Minibinder variants against the sulfurtransferase subunit TusB

The target was TusB, a sulfurtransferase complex subunit from Oceanospirillaceae. The site comprised its C-terminal strand and aromatic tail, a largely hydrophobic helix face alongside, and a nearby pair of acidic residues. All structures and binding effects described here were computed, and would need confirmation by experiment.

Target sequence: MSKTLHTLNTSPSDSSTLAQCLATLSDDDVLLLIEDGVYLTLPAHRDKLPDTVKLHALAVDLEARGIQETGKIIAITDPEFVNLTLSCDRVVSWF

Starting minibinder, 65 residues: GGYVMVKNEPLHKSAYRVAKFLIKSFPELSVPELARNLYVADSKGKIKPVSKELIEELKKEFLSQ

The two are predicted to dock like this:
């Protein structure tokens, strides 16, 4: 029943950190893409993620990179990030 | 990438950023309360808590004004 917020900042070119993060996700966990990790939201990288993973991406990091998210991505604001942290039992940073 | 050295202990910049968000948003949280919430994954994917000593220094840094 524990719920972990995973933050992932590595670009799509770093497949090993992504693979380790995905292998650790449980069904109740939340994946939040931050910094260069937000490039995983681009259609060119869609195949790197299982269809069952709901993608959250930090809005400020998307805007800084000029990414217009499409489809099934949940862009979250800084206040929403704080609330997401509170709703989880722990935060794990992946890099 | 890159790391920040906090009292002779490295902390990755993105974990540093997450810690900053949490500490500044909830300045009332104690060091033990923060330690129960903050973790990092190492290069082999092993999840480790951020030490209480490191959190103590981060609170000083982020809340000193």
């Amino acid at each position: 029943m524990s719920k972990t917020l995973h933050t992932l900042n590595t670009s799509p070119s770093d497949s090993s950190t992504l693979a380790q993060c995905l292998a650790t996700l449980s069904d109740d966990d939340v994946l939040l893409l931050i910094e260069d990790g937000v490039y995983l939201t681009l259609p060119a990288h869609r195949d790197k993620l299982p269809d069952t993973v709901k993608l959250h991406a930090l809005a400020v990091d998307l805007e800084a990179r000029g990414i217009q998210e499409t489809g099934k991505i949940i862009a979250i604001t800084d206040p929403e990030f704080v609330n997401l942290t509170l709703s989880c039992d722990r935060v794990v940073s992946w890099f | 990438g890159g790391y920040v050295m906090v009292k002779n202990e490295p902390l990755h910049k993105s974990a540093y950023r997450v810690a900053k968000f949490l500490i500044k948003s909830f300045p009332e949280l104690s060091v033990p309360e923060l330690a129960r919430n903050l973790y990092v994954a190492d290069s082999k994917g092993k999840i480790k808590p951020v030490s209480k000593e490191l959190i103590e220094e981060l609170k000083k840094e982020f809340l000193s004004q």

In the starting model, binder Asn37, Tyr39 and Ala41 made backbone hydrogen bonds along the target strand at Val91 and Ser93. On the binder's first helix, Ser14 hydrogen-bonded to target Asn9, Arg17 formed salt bridges with target Glu35 and Asp61, and Phe21 lay against target Asp78 and Phe81. Each variant was made from and compared with the template, meaning the best design up to that point. All mutations were in the binder.

Where Ser14Ile/Tyr39Phe was made, predicted affinity slipped. Binder Phe39 kept the tyrosine's backbone bonds and its contacts with target Arg90 and Val92. Binder Ile14 touched target Asn9, Ser93 and Phe95, but had no hydroxyl to bond with Asn9. That lost bond seemed the likelier cause, although the mutations were not tested separately.

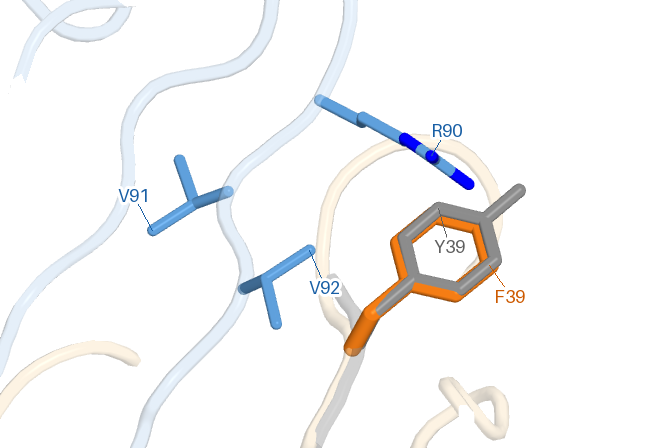
Tyr39Phe beside target Arg90, Val91 and Val92, with the old side chain in gray, the new one in orange and target residues in blue. Here and below, any dashes link polar atoms that lie close in one sampled model; some don't hold up in repeat predictions, and the text doesn't count them.

Binding was evaluated for His12Val/Gly45Gln, which was predicted to hurt it. In the template, His12 rested on target Phe95, and Gly45 only grazed target Gln20 and Trp94. The variant could not be placed reliably on the target. Valine may have been a poor substitute for a flat ring against Phe95, or glutamine may have been awkward at a position that previously had no side chain.

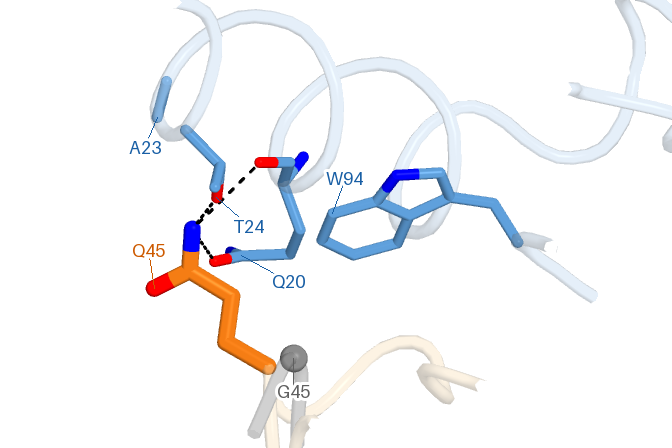
Gly45Gln with target Gln20, Ala23, Thr24 and Trp94.

With Val18Leu/Phe21Asn introduced, the computed affinity for the target fell. Binder Val18 had touched target Val91, while binder Phe21 had covered target Asp78 and Phe81. No dependable model of the complex emerged, but trading a large ring for a small polar amide plausibly removed hydrophobic cover from the target helix.

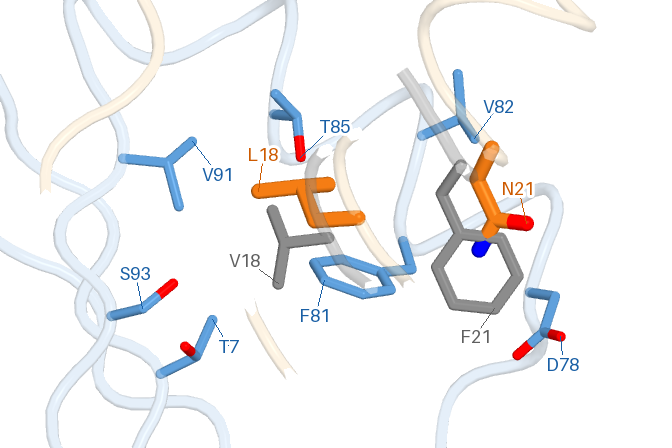
Val18Leu/Phe21Asn among target residues including Asp78, Phe81, Val82 and Val91.

Where Ser14Asn/Arg17Glu was made, predicted affinity dropped sharply. The mutations replaced both the hydroxyl that bonded to target Asn9 and the positive charge that bridged target Glu35 and Asp61. The new binding geometry was uncertain, though a glutamate facing those carboxylates would be expected to turn attraction into repulsion.

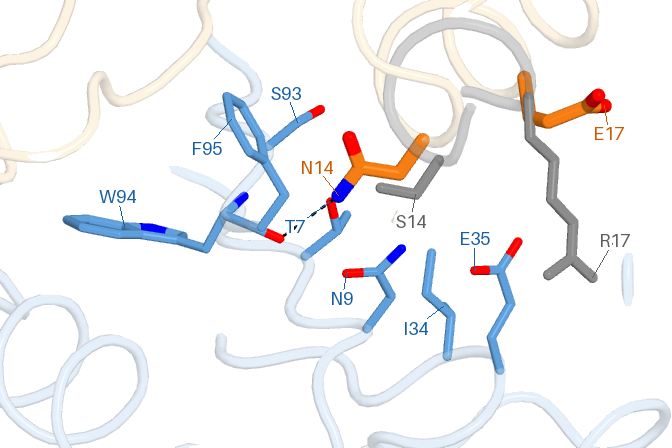
Ser14Asn/Arg17Glu near target Asn9, Ile34, Glu35 and Phe95.

Evaluation of His12Asn/Arg17Glu showed weaker modelled binding. The same charge reversal now accompanied loss of the ring that lay on target Phe95, and again the complex was poorly defined. The setback was smaller than with Ser14Asn as the partner, suggesting that in this background the binder tolerated asparagine better at position 12 than at 14.

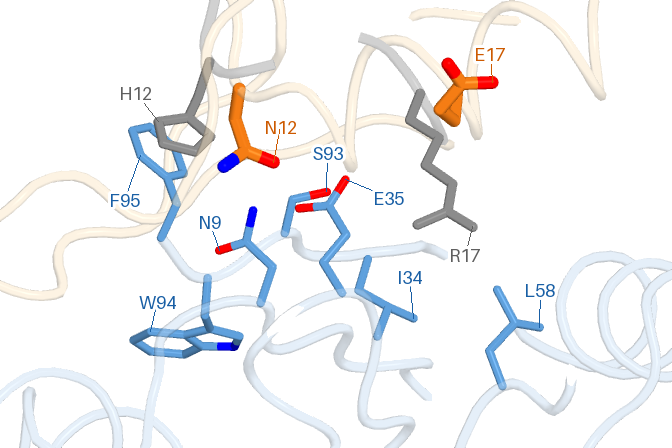
His12Asn/Arg17Glu near target Asn9, Glu35, Leu58 and Phe95.

With His12Lys/Arg17Asn introduced, predicted affinity fell steeply. Asparagine, short and neutral, could not reproduce the salt bridges to target Glu35 and Asp61, and lysine offered target Phe95 a flexible charged chain in place of a ring. No trustworthy structure was available to separate these effects.

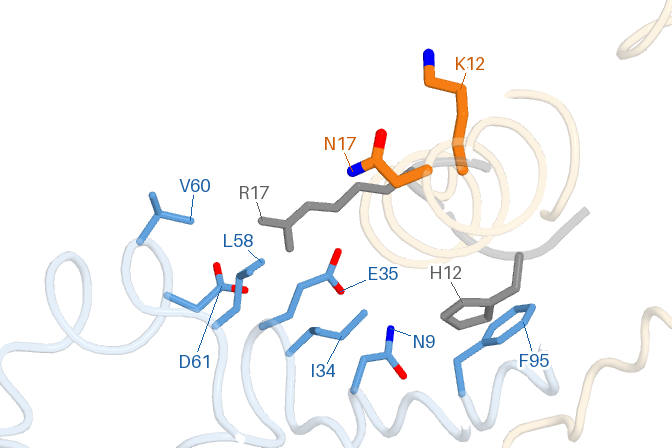
His12Lys/Arg17Asn with target Asn9, Glu35, Asp61 and Phe95.

Where Phe21Tyr/Ala41Ile was made, computed affinity declined greatly. Binder Ala41 had bonded to the backbone of target Ser93 with its methyl group against target Trp94, so a bulky branched residue might have disturbed the strand pairing. Tyrosine also added a polar hydroxyl to the ring that had met target Asp78 and Phe81. Both explanations stayed tentative because the binder's position was unresolved.

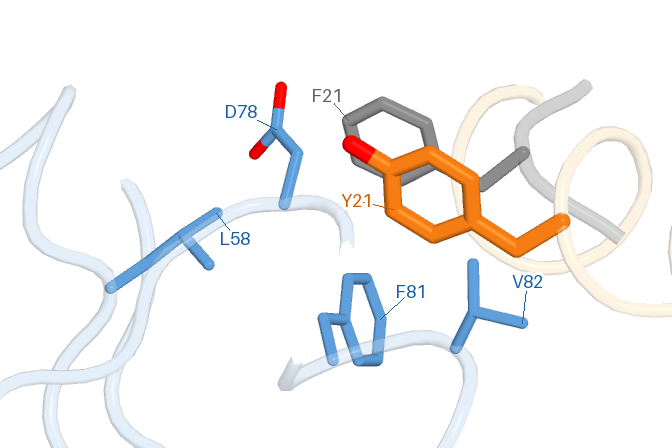
Phe21Tyr beside target Leu58, Asp78, Phe81 and Val82.

Binding was evaluated for Phe21Ile/Asn37Leu, which was predicted to help it. Binder Ile21 stayed on target Phe81 while giving up Asp78, and binder Leu37 kept the backbone bond to target Val91. Elsewhere, binder Leu22 gained contact with target Thr85. The aliphatic pair may have fitted this hydrophobic surface better, but the Leu22 contact had also appeared with Ser14Ile/Tyr39Phe and so did not guarantee a gain. Both mutations were carried forward in the new template.

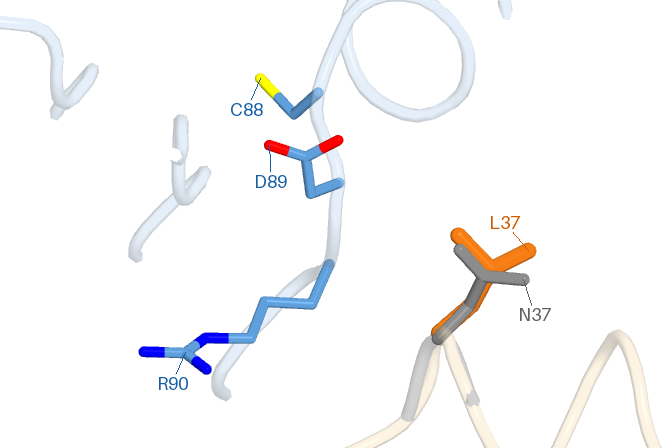
Asn37Leu beside target Cys88, Asp89 and Arg90.

With Asp42Ala/Gly45Asn introduced, modelled affinity fell a long way. Both original residues had lain at the margin of the interface. Binder Ala42 now touched target Phe95, while binder Asn45 met target Gln20 and Trp94 and made a backbone hydrogen bond to Gln20. These added contacts did not explain the loss. One possibility was that aspartate and glycine, both common around turns, supported the binder's own hairpin.

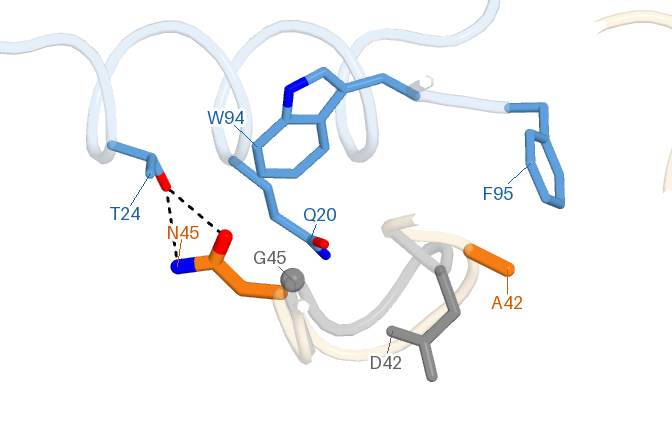
Asp42Ala/Gly45Asn with target Gln20, Thr24, Trp94 and Phe95.

Where Arg17Asn/Val18Leu was made, predicted affinity slipped. Binder Leu18 reached target Phe81 and Val91 just as valine had, but Asn17 made no lasting contact, leaving target Glu35 and Asp61 without their salt bridges. Binder Ser14 and Ser25 also lost their packing against target Asn9 and Val82, respectively. The missing charge was the most evident liability, and a new contact from binder Leu37 to target Arg90 apparently did not compensate.

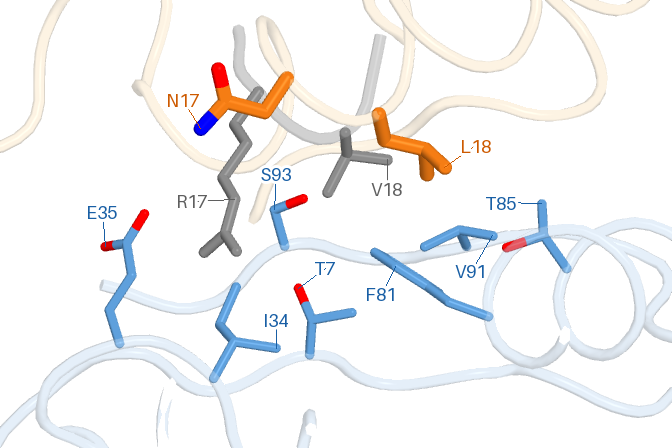
Arg17Asn/Val18Leu near target Thr7, Glu35, Phe81 and Val91.

Evaluation of Ala15Ser/Leu37Lys showed much weaker computed binding. In the template, Ala15 had only brushed target Ser93, and Leu37 had paired with the backbone of target Val91. The variant gave no reliable bound arrangement. Lysine could have been repelled by nearby target Arg90, and serine, a poorer helix former than alanine, could have loosened the binder's first helix.

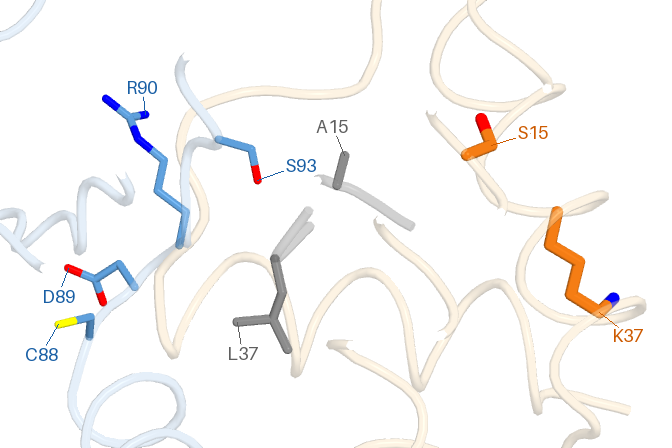
Ala15Ser/Leu37Lys laid onto the template's pose, with target Cys88, Asp89, Arg90 and Ser93.

With Ile21Lys/Asp42Asn introduced, predicted affinity fell sharply. Lysine put a charge where isoleucine had made a hydrophobic contact with target Phe81, probably a costly exchange, although the new contacts could not be established. Binder Asp42 had scarcely reached target Gln20, yet its replacement had now accompanied two large losses, so it could not be dismissed.

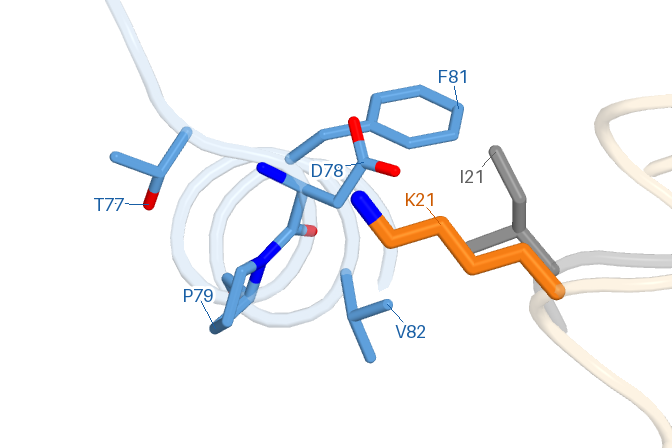
Ile21Lys superimposed on the template's pose, near target Asp78, Phe81 and Val82.

Where Arg17Asn/Ala41Glu was made, expected affinity dropped heavily. The binder lost its positive partner for target Glu35 and Asp61 and gained a carboxylate where a methyl group had rested on target Trp94. Separate parts of the interface may thus have suffered together, but the model was too uncertain to show how.

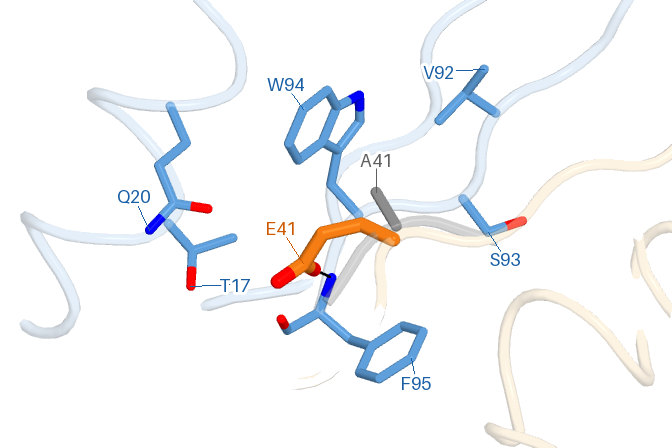
Ala41Glu among target Gln20, Val92, Ser93, Trp94 and Phe95.

Binding was evaluated for Val40Thr/Ser43Glu, which was predicted neither to help nor to hurt appreciably. Binder Thr40, similar in shape to valine, still lay against target Phe95. Binder Glu43 kept the hydrogen bond to target Gln20, presumably because it came from the backbone. Binder Phe26 lost contact with target Val82 at no evident net cost. The template was left unchanged.

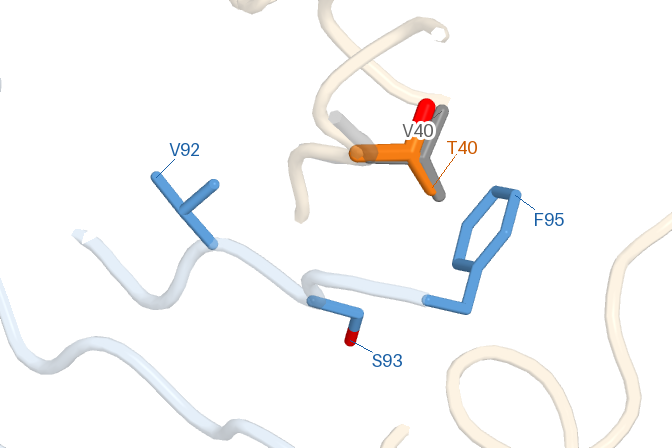
Val40Thr beside target Val92, Ser93 and Phe95.

With His12Asn/Phe26Leu introduced, computed affinity rose. Binder Asn12 stayed against target Phe95 and added a hydrogen bond to the backbone of target Ser93, while Leu26 covered target Val82 and Leu86 as phenylalanine had. Binder Gly1 and Ser14 gained hydrogen bonds to target Asn9 and Phe95, respectively, although binder Ser25 and Val40 lost packing contacts. Either the new bonds or a better fit of leucine could have been responsible. This variant became the template.

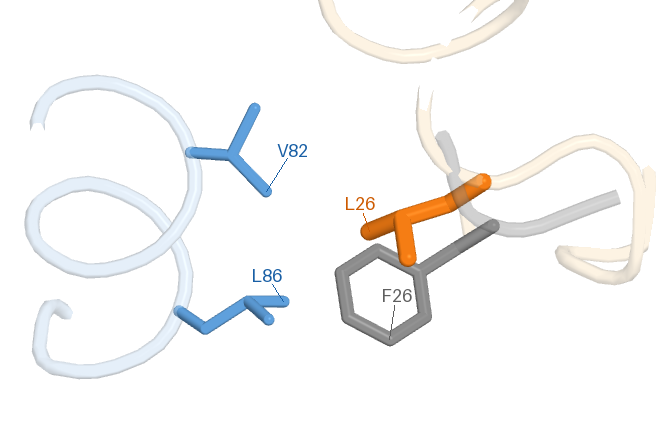
Phe26Leu against target Val82 and Leu86.

Where Asn12His/Ser25Gly was made, predicted affinity climbed substantially. The restored His12 lay on target Phe95 without the bond to Ser93, and Gly25, like serine before it, only skimmed target Val82. Elsewhere, binder Ser14 gained a hydrogen bond to target Glu35, binder Arg17 packed against that same glutamate, and binder Leu22 reached target Val91. Binder Gly1 lost its bond to target Asn9, and target Phe95 lost its contact with binder Tyr3 and its backbone pairing with binder Ser14. Glycine at the helix end may have let the helix settle differently, though its effect was not isolated from the histidine's. Both mutations entered the template.

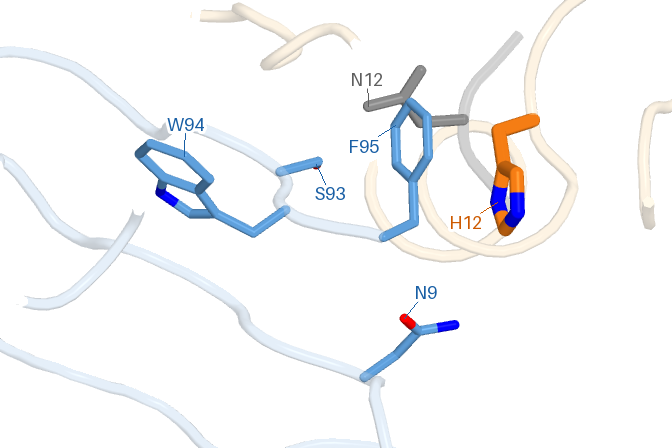
Asn12His with target Asn9, Ser93, Trp94 and Phe95.

Binding was evaluated for Ala15Gly/Val18Ile, which hurt it in the prediction. Binder Ile18 kept target Phe81 but exchanged Thr7 for Ile34, and binder Gly15 remained at the fringe of target Phe95. Binder Leu22 and Leu37 both lost their packing against target Val91. The larger side chain may have displaced this hydrophobic cluster, or glycine within the helix may have made it less stable. Neither mutation was kept.

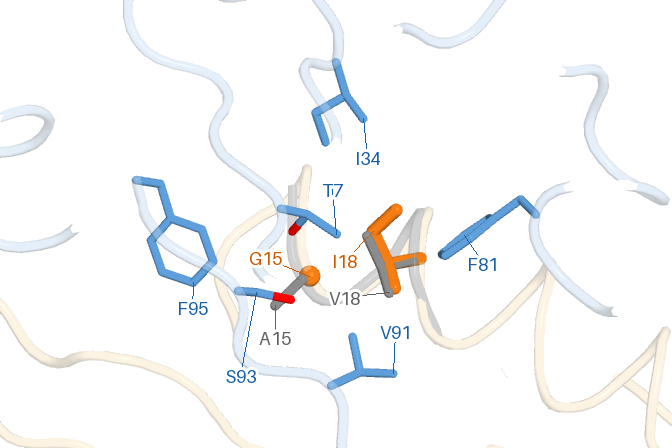
Ala15Gly/Val18Ile near target Thr7, Ile34, Phe81, Val91 and Phe95.

The best design in the ranked series was the template obtained with Asn12His/Ser25Gly. Because position 12 had returned to histidine, it differed from the start by Phe21Ile/Ser25Gly/Phe26Leu/Asn37Leu. It was predicted to bind far better than the starting design, and its interface was modelled with confidence.

Final sequence: GGYVMVKNEPLHKSAYRVAKILIKGLPELSVPELARLLYVADSKGKIKPVSKELIEELKKEFLSQ

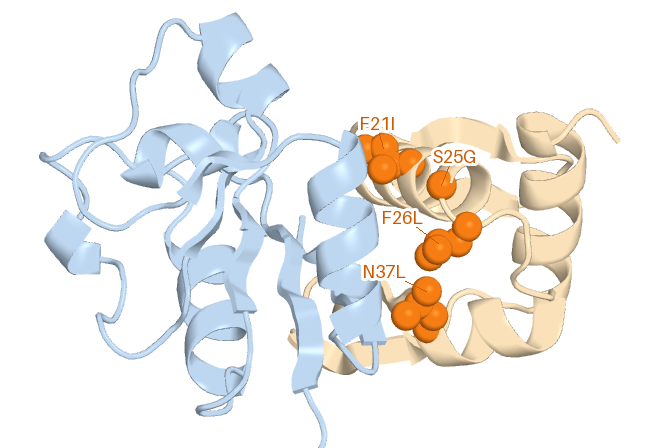
The whole final complex, with the target in pale blue, the binder in pale orange and the side chains that differ from the start as orange spheres.

Since mutations always came in pairs, preferences at single positions remained inferences. The predictions favored a binder that paired its backbone with target Val91 and Ser93 through positions 37, 39 and 41, with a small alanine at 41 against target Trp94. Around this pairing, binder Tyr39 lay on target Arg90 and Val92, binder Ile47 covered target Val92 and Trp94, and binder His12 and Val40 met target Phe95. Asparagine at 12, threonine at 40 and glutamate at 43 could be accommodated.

Against the target helix bearing Phe81, Val82, Thr85 and Leu86, the predictions favored aliphatic binder residues, namely Val18, Ile21, Leu22, Leu26 and Leu37, with Gly25 ending the first helix. At the polar patch they favored binder Ser14 beside target Asn9 and Glu35, and most consistently binder Arg17 bridging target Glu35 and Asp61. They argued against removing or reversing that charge, placing polar groups at 21 or lysine at 37, and enlarging residues 14, 18 or 41. They also favored keeping binder Ala15, Asp42 and Gly45, whose replacement always accompanied weaker predicted binding despite their slight contact with the target.